# Designing a minibinder against PilZ

The target, the type IV pilus assembly protein PilZ from Peptostreptococcaceae, poses a problem of mixed chemistry. Its site combines a helix bearing both nonpolar and charged side chains with an arginine-rich loop containing two phenylalanines. A binder must cover the greasy groups while leaving the polar ones with partners or water.

Target sequence: MTSNYPKIWQNVKLTKIKITGEMEEYASKIVGIEDDGMFLLETPLKKTQLVLLINGSIVNMVYMHENLGMYSVDLEVIEKIRDDNNIPLIRAKKVSDIRKIQRRNFFRLLTSMDIVIRKVDDVVVEKTKTVDISGGGIKLLSKQNFEVNDIVKLDFKLESKEFSFDAKVVKIDNTDIRDMKEISLQFIDILEKDRNEIIRFIFDKQREGIKKGMFSND

Starting binder, 64 residues: MTSKELFEKNFKGESQESIDDMFNQWQAMDPELKESLGIPTAEEAIKLFKYQVERNGPPFEPEE

A model of the two together, with the target as the first chain:
Amino acid sequence: MTSNYPKIWQNVKLTKIKITGEMEEYASKIVGIEDDGMFLLETPLKKTQLVLLINGSIVNMVYMHENLGMYSVDLEVIEKIRDDNNIPLIRAKKVSDIRKIQRRNFFRLLTSMDIVIRKVDDVVVEKTKTVDISGGGIKLLSKQNFEVNDIVKLDFKLESKEFSFDAKVVKIDNTDIRDMKEISLQFIDILEKDRNEIIRFIFDKQREGIKKGMFSND
Amino acid sequence: MTSKELFEKNFKGESQESIDDMFNQWQAMDPELKESLGIPTAEEAIKLFKYQVERNGPPFEPEE
């Protein structure tokens, strides 16, 4: 059976739950793998400052296995060290089983609906069309320039009900139309009640297609 | 035949991971939610999900 262990030099994500309950995520890299589940990691940075990880604290490491998918494991911070080039590192020991990350997946509806997008803290408002909608997010067309991880506000209607959510840009694709991009967005802090209304809309539309015996209108 | 077995029978062309995801999401809903979404039984869920999978593929998150 192929090992699900990460590889040396692999980029990883570390997550820590703060005392406030808030989860913070950091980028790191495995720079050493030692016996007994010991890893050497680059000390993460936040806004150019080193993140202080207290010895004995637990961080969750997420990594991609090239063949098997995404995995996580809990690590205990054992010590902080510096390498020969004075690069700050942490030594951390595996303290949980490695487990595959189960992601919540959503059915999508391919539909062109009116939607309003604006960057948070920006006065520019763009009225555009969706490419698809799901319980997890929206893909839409935009003439604006975005970067991955940009935060936006989305406003749209499903039948008679209005929705307004913050969302994070997770992917940007070019289109055949110059200056037009497909922007994939993930909802932030959506209430499950609201998510279920979106899912109901999607299922109602699919049932309409089944009942009509629709041919594709491509 | 269990609800899980019904899902597995009806989605043989899909990966086990996708089958498990569809079943687990449906199973986790409380009965009132299943009713309001029009999928109160495994048979009704499978009918709808087969149509969706055939047209758009299995469920996925919007880009991670």

All structures and outcomes here are computed by structure prediction rather than measured in a laboratory. Each variant carries mutations in the binder and is compared with the template, the best design up to that point.

## Asp21Glu/Val53Ile/Glu63Lys

Binder Asp21 hydrogen-bonds to target Asn105, Val53 grazes target Phe107, and Glu63 forms a salt bridge with target Lys171. Mutating all three gives a large predicted loss, with no reliable pose. A lysine facing Lys171 could turn attraction into repulsion, though the other mutations may contribute.

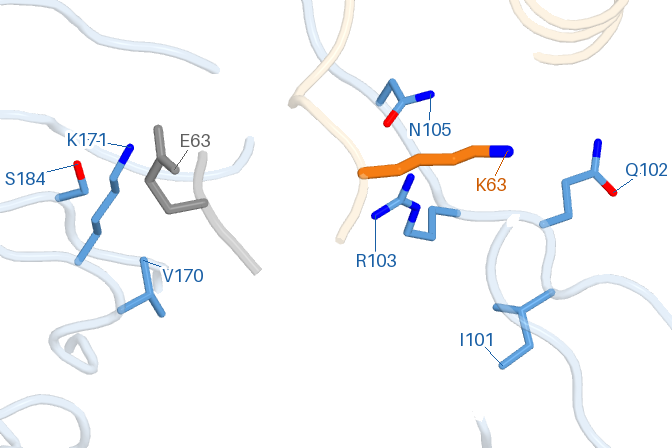
Glu63Lys near target Val170 and Lys171, overlaid on the template's pose, with the old side chain gray, the new one orange and target residues blue. In every panel, a dashed line is a polar contact in that particular model; the text goes by what most predictions agree on, which may be fewer bonds.

## Gln52Ser/Asn56Tyr

In the binder's fourth helix, Gln52 lies against target Phe107 and Gln206 and bonds to the Arg108 backbone, while Asn56 contacts target Arg108 and Leu110. The pair is predicted to strengthen binding and becomes the template. Ser52 hydrogen-bonds to Gln206, Tyr56 spreads over Arg108, Leu109, Leu110 and Gln206, and the backbone of binder Pro58 gains a bond to Arg108. Either mutation could be responsible.

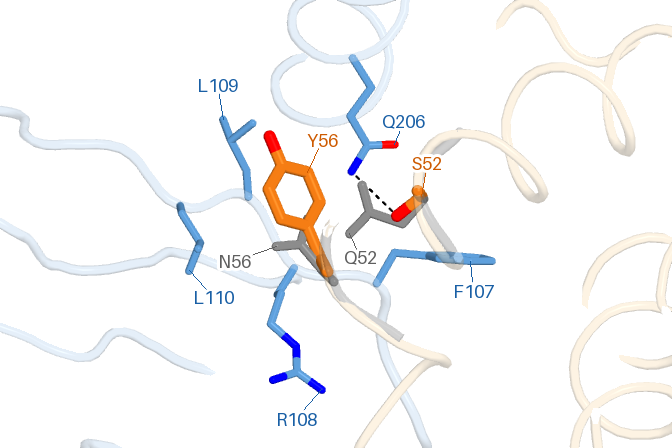
Asn56Tyr and Gln52Ser beside target Phe107, Arg108, Leu110 and Gln206, with the old binder laid onto the new pose.

## Asp30Pro/Arg55Leu/Phe60Gly

Binder Asp30 brushes target Asn11, and Arg55 has no lasting partner. Phe60 rests on target Arg108 and pairs its backbone with target Phe106. This variant is expected to be a weaker binder. The pose shifts, Pro30 meets target Asn196, and Gly60 loses the backbone pairing. Either proline's rigidity or glycine's flexibility might disturb the fit.

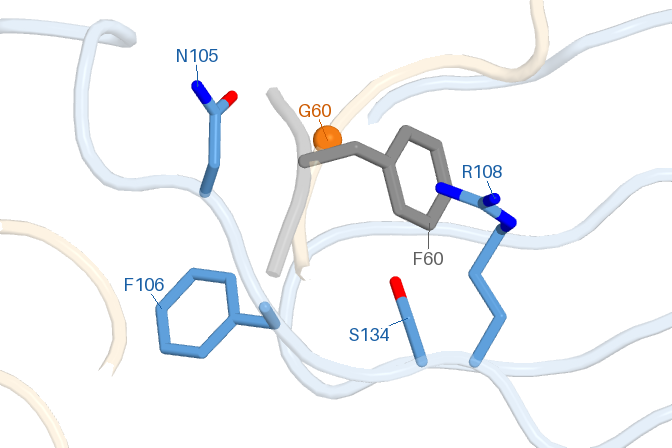
Phe60Gly near target Asn105, Phe106 and Arg108.

## Lys4Arg/Glu61Ala

Binder Lys4 only skims target Glu25, whereas Glu61, in the tail, leans on target Arg103 and makes a backbone hydrogen bond to Asn105. The result is a large predicted loss. Arg4 finds no steady partner, Ala61 keeps only faint contacts, and the binder moves, breaking Ser52's bond to target Gln206. A less well positioned tail is one possible cause.

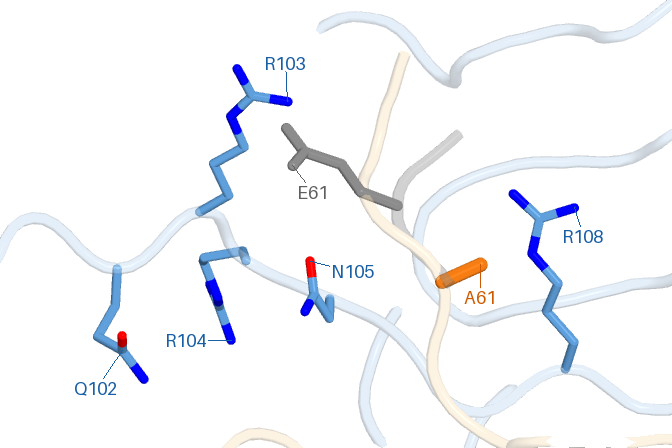
Glu61Ala beside target Arg103, Arg104 and Asn105.

## Tyr51Ile/Ser52Gln

Binder Tyr51 covers Gln206, Gly209 and Ile210 on the target helix, and Ser52 touches target Phe107 and bonds to Gln206. These mutations are predicted to weaken binding greatly, and no dependable complex emerges. Isoleucine may fail to replace the flat ring, or the restored glutamine may crowd binder Tyr56.

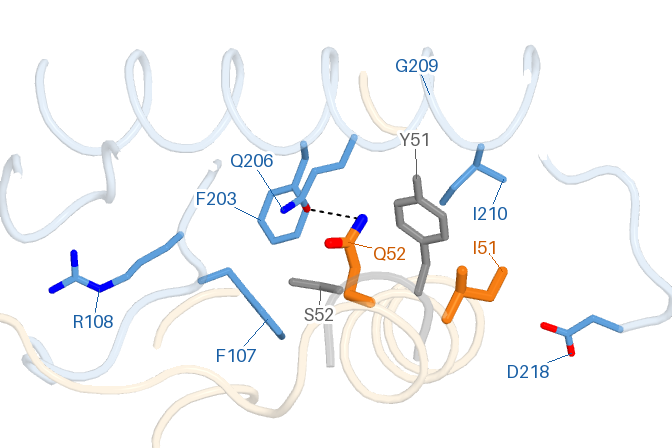
Ser52Gln and Tyr51Ile near target Phe107, Gln206, Gly209 and Ile210.

## Lys34Asn/Leu37Phe

Binder Lys34 makes glancing contact with target Asn11, while Leu37, in the third helix, nestles among target Ile199, Arg200 and Phe203. The variant is expected to be a much weaker binder, and its placement is uncertain. Phenylalanine may be too bulky for leucine's space, although it is not tested alone.

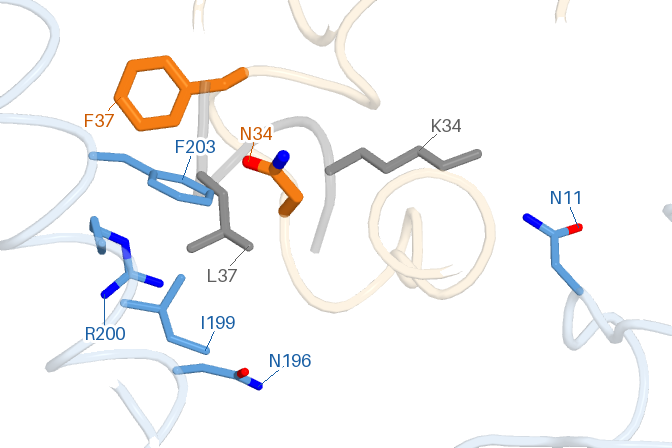
Leu37Phe and Lys34Asn, overlaid on the template's pose, near target Asn11, Ile199, Arg200 and Phe203.

## Tyr51Ile/Tyr56Asn

Both binder tyrosines touch target Gln206, with Tyr51 extending to Gly209 and Ile210 and Tyr56 to Arg108, Leu109 and Leu110. Replacing them brings a large predicted loss and a shifted pose. Asn56 bonds to the backbone of Arg108 and Leu110, but Ile51 reaches only Ile210. Reduced coverage of the target helix is a plausible explanation.

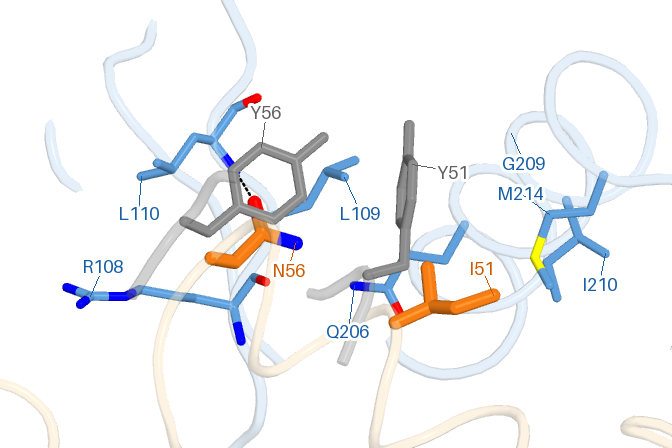
Tyr56Asn and Tyr51Ile beside target Arg108, Leu110, Gln206 and Ile210.

## Leu48Tyr/Tyr51Ile

Binder Leu48 sits against target Phe203, Gln206 and Arg207, a helical turn from where Tyr51 meets Gln206, Gly209 and Ile210. The combination is predicted to weaken binding sharply, leaving no trustworthy pose. A ring at 48 apparently cannot compensate for the one removed at 51, and may itself clash.

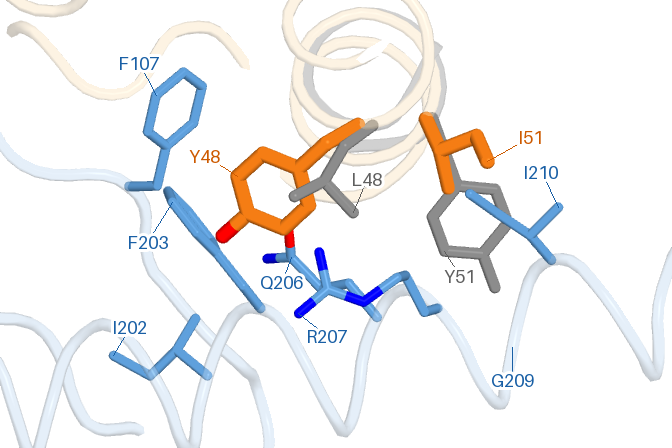
Leu48Tyr and Tyr51Ile, overlaid on the template's pose, near target Phe203, Gln206, Arg207 and Ile210.

## Tyr56Asn/Phe60Gly/Glu61Pro

Binder Tyr56, Phe60 and Glu61 line the target stretch from Arg103 to Leu110, with both rings on Arg108 and the glutamate on Arg103. Changing them yields a predicted gain, and this variant becomes the template. Asn56 hydrogen-bonds to the backbone of target Arg108 and Leu110, Gly60 retains the pairing with target Phe106, and Pro61 makes only light contact. Proline may stiffen the tail in a useful shape, but no mutation is isolated. Both Tyr56Asn and Phe60Gly appeared in earlier predicted losses, so their effects seem to depend on the accompanying changes.

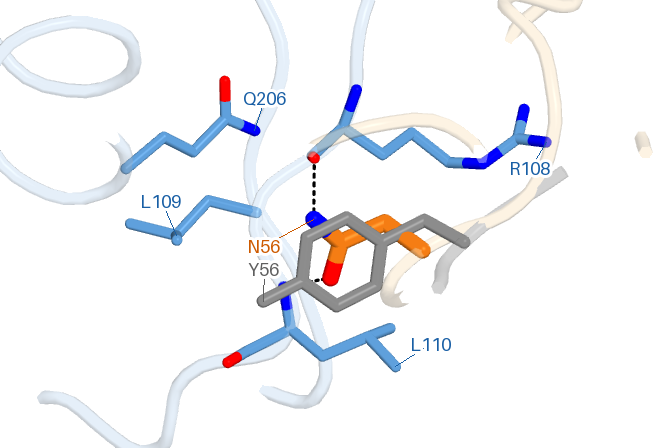
Tyr56Asn beside target Arg108, Leu109, Leu110 and Gln206.

## Asp21Tyr/Asn56Pro

Binder Asp21 rests on target Asn105, and Asn56 bonds to the target backbone at Arg108 and Leu110. The variant is expected to be a far weaker binder, with no convincing docking arrangement. Proline cannot donate hydrogen bonds and may distort the helix, while tyrosine could crowd Asn105.

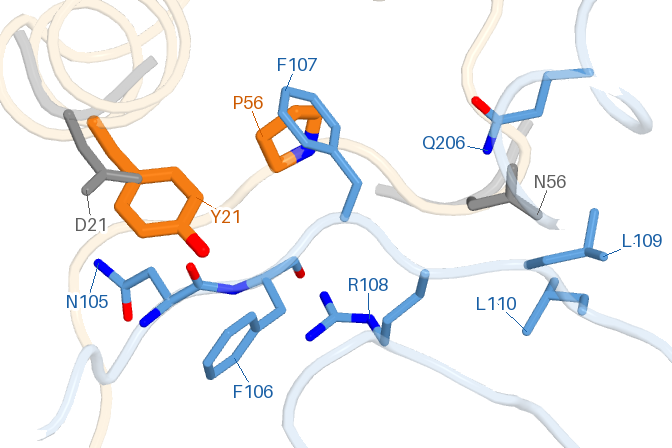
Asn56Pro and Asp21Tyr, overlaid on the template's pose, near target Asn105, Arg108 and Leu110.

## Leu37Glu/Leu48Val/Pro62Gly

Binder Leu37 and Leu48 both lie on target Phe203, and Pro62 touches target Gly136 and Gln186. A large predicted loss follows, and the model cannot place the binder with confidence. Likely causes include a charge beside target Ile199 and Phe203, shorter reach at 48 and a looser tail.

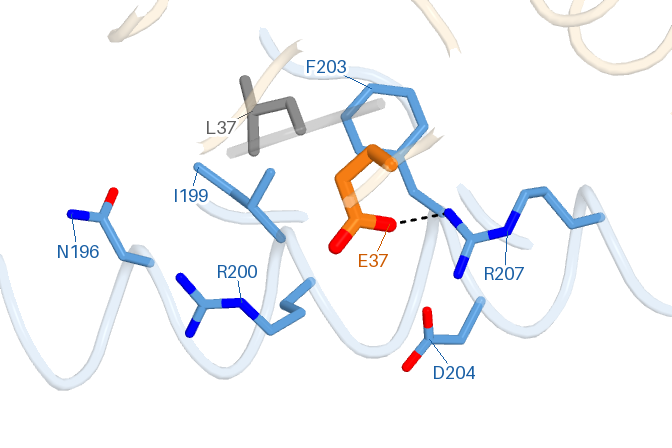
Leu37Glu near target Ile199, Arg200 and Phe203.

## Tyr51Gly/Pro62Leu

Binder Tyr51 spans target Gln206, Gly209 and Ile210, while Pro62 sits by target Gly136 and Gln186. The mutations are predicted to weaken binding substantially. Leu62 adds contact with target Gly137, but Gly51 scarcely reaches Gln206, and binder Gly60 loses its pairing with target Phe106. Removing the ring probably uncovers the target helix, and removing the proline may unsettle the tail.

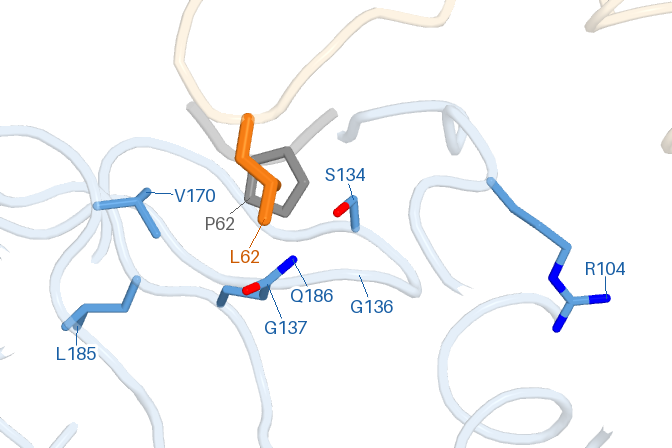
Pro62Leu beside target Gly136, Gly137 and Gln186.

## Phe49Met/Asn56Glu/Pro59Met

Binder Phe49 bridges target Phe107 and Phe203, Asn56 bonds to the target backbone at Arg108 and Leu110, and Pro59 lies along target Asn105, Phe106 and Phe107. This set produces a large predicted loss. Met59 keeps proline's partners, but Met49 loses Phe203 and Glu56 loses Arg108. The broken aromatic bridge, the missing amide donor and a more flexible tail could each matter.

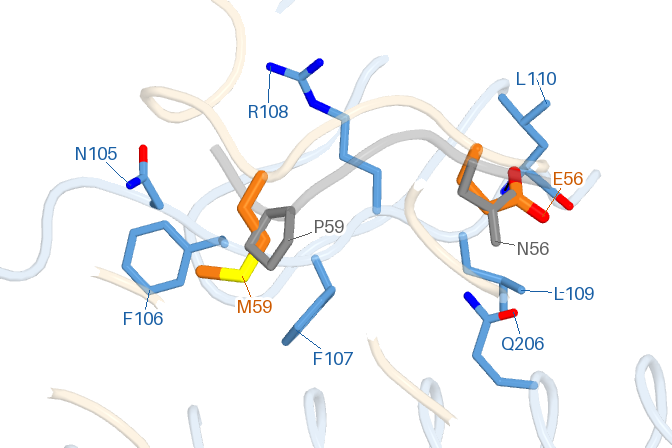
Asn56Glu and Pro59Met along target Asn105 to Leu110.

## Ser36Asp/Pro59Ala

Binder Ser36 hydrogen-bonds to target Arg200 through both side chain and backbone, and Pro59 contacts target Asn105, Phe106 and Phe107. The variant is expected to be a much weaker binder. In a shifted pose, Asp36 forms a salt bridge with Arg200, Ala59 keeps only Phe107, and binder Leu37 leaves target Ile199. The new ion pair seemingly cannot offset the lost packing.

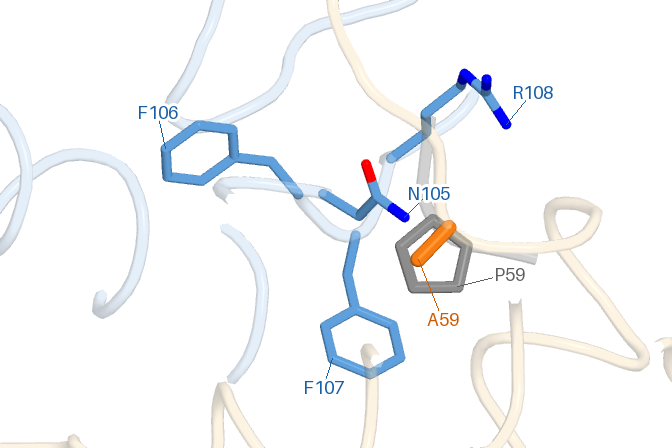
Pro59Ala near target Asn105, Phe106 and Phe107, with the old binder laid onto the new pose.

## Ile39Leu/Leu48Ile/Tyr51Phe

Binder Ile39 grazes target Phe203, while Leu48 and Tyr51 together cover the target helix from Phe203 to Ile210. Predicted binding is essentially unchanged, so the template stays. Leu39 settles onto Phe203, and Ile48 and Phe51 keep their predecessors' partners. This suggests that position 48 tolerates a similarly sized aliphatic residue and that Tyr51's hydroxyl is dispensable.

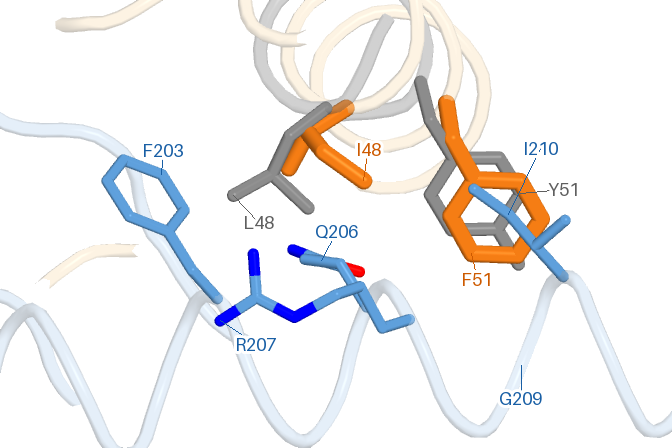
Leu48Ile and Tyr51Phe against target Phe203, Gln206, Arg207, Gly209 and Ile210.

## Leu48Val/Gly57Arg/Glu63Asp

Binder Leu48 contacts target Phe203, Gln206 and Arg207, Gly57 has no stable partner, and Glu63 touches target Val170. These changes are predicted to weaken binding severely, and the pose is unresolved. Valine may be too short, or arginine may strain the turn following the helix.

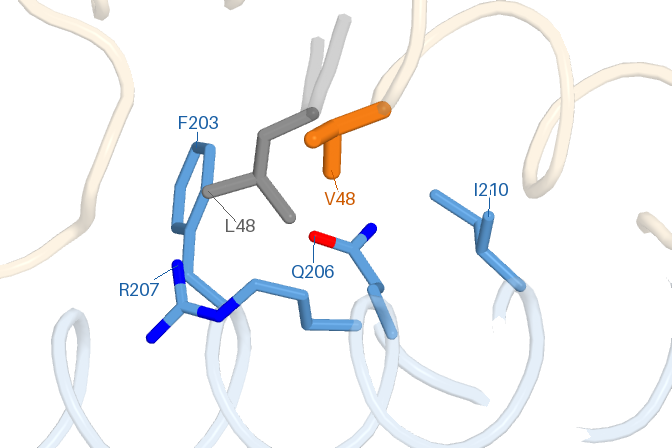
Leu48Val near target Phe203, Gln206 and Arg207.

## Gln27Glu/Tyr51Ile/Pro62Ile

Binder Gln27 brushes the target strands around Asn11 and Ala27, Tyr51 covers target Gln206, Gly209 and Ile210, and Pro62 meets target Gly136 and Gln186. The outcome is a predicted loss. Glu27 has no steady contact, Ile62 trades Gln186 for target Phe106, and Ile51 again reaches only Ile210. Every variant lacking a ring at 51 fares worse, which implicates that position, although it never changes alone.

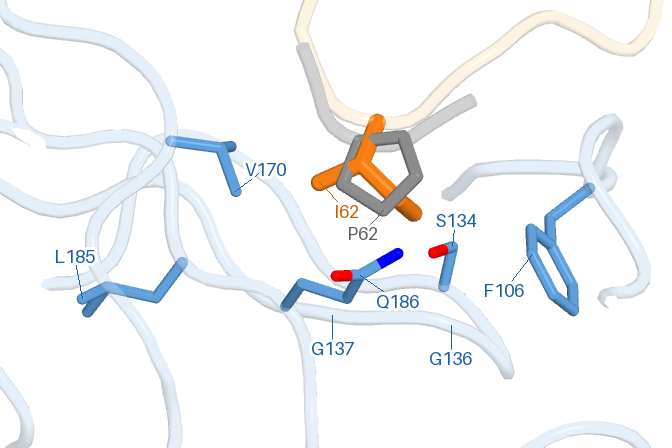
Pro62Ile beside target Phe106, Gly136 and Gln186.

## The resulting design

The best design is the template left by Tyr56Asn/Phe60Gly/Glu61Pro. With Asn56 restored, it differs from the start by Gln52Ser/Phe60Gly/Glu61Pro. It has a confidently modelled interface and is expected to be a much stronger binder than the starting design.

Final sequence: MTSKELFEKNFKGESQESIDDMFNQWQAMDPELKESLGIPTAEEAIKLFKYSVERNGPPGPPEE

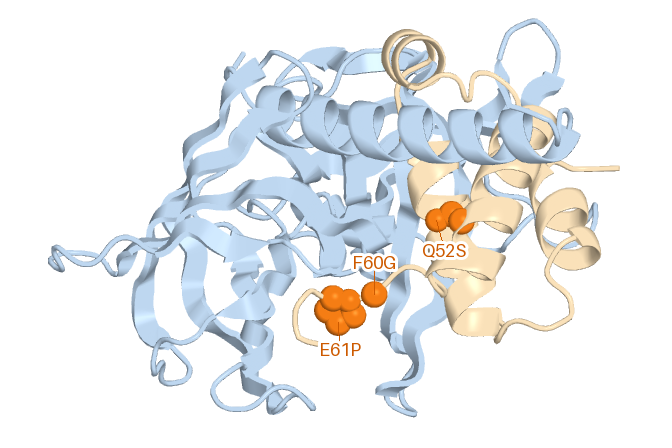
The final complex, with the target pale blue, the binder pale orange and side chains that differ from the start as orange spheres.

## What the target wants from a binder

On the target helix, the predictions favor leucine at binder position 37, leucine or isoleucine at 48, and an aromatic ring at 51 over target Gly209 and Ile210. Binder Phe49 links target Phe203 to Phe107, while small polar serines at 36 and 52 bond to target Arg200 and Gln206.

Along the target loop, they favor hydrogen bonds to the backbone, from binder Asn56 to Arg108 and Leu110 and from binder Gly60 to Phe106. Tyrosine is also accommodated at 56. The preferred tail has prolines at 59, 61 and 62, and Glu63 near target Val170 and Lys171.

Because mutations always come in groups, the warnings remain inferences. The predictions argue against bulk or charge at binder position 37, valine or tyrosine at 48, losing the ring at 49 or 51, proline or glutamate at 56, replacing Pro59 or Pro62, and a positive charge at 63.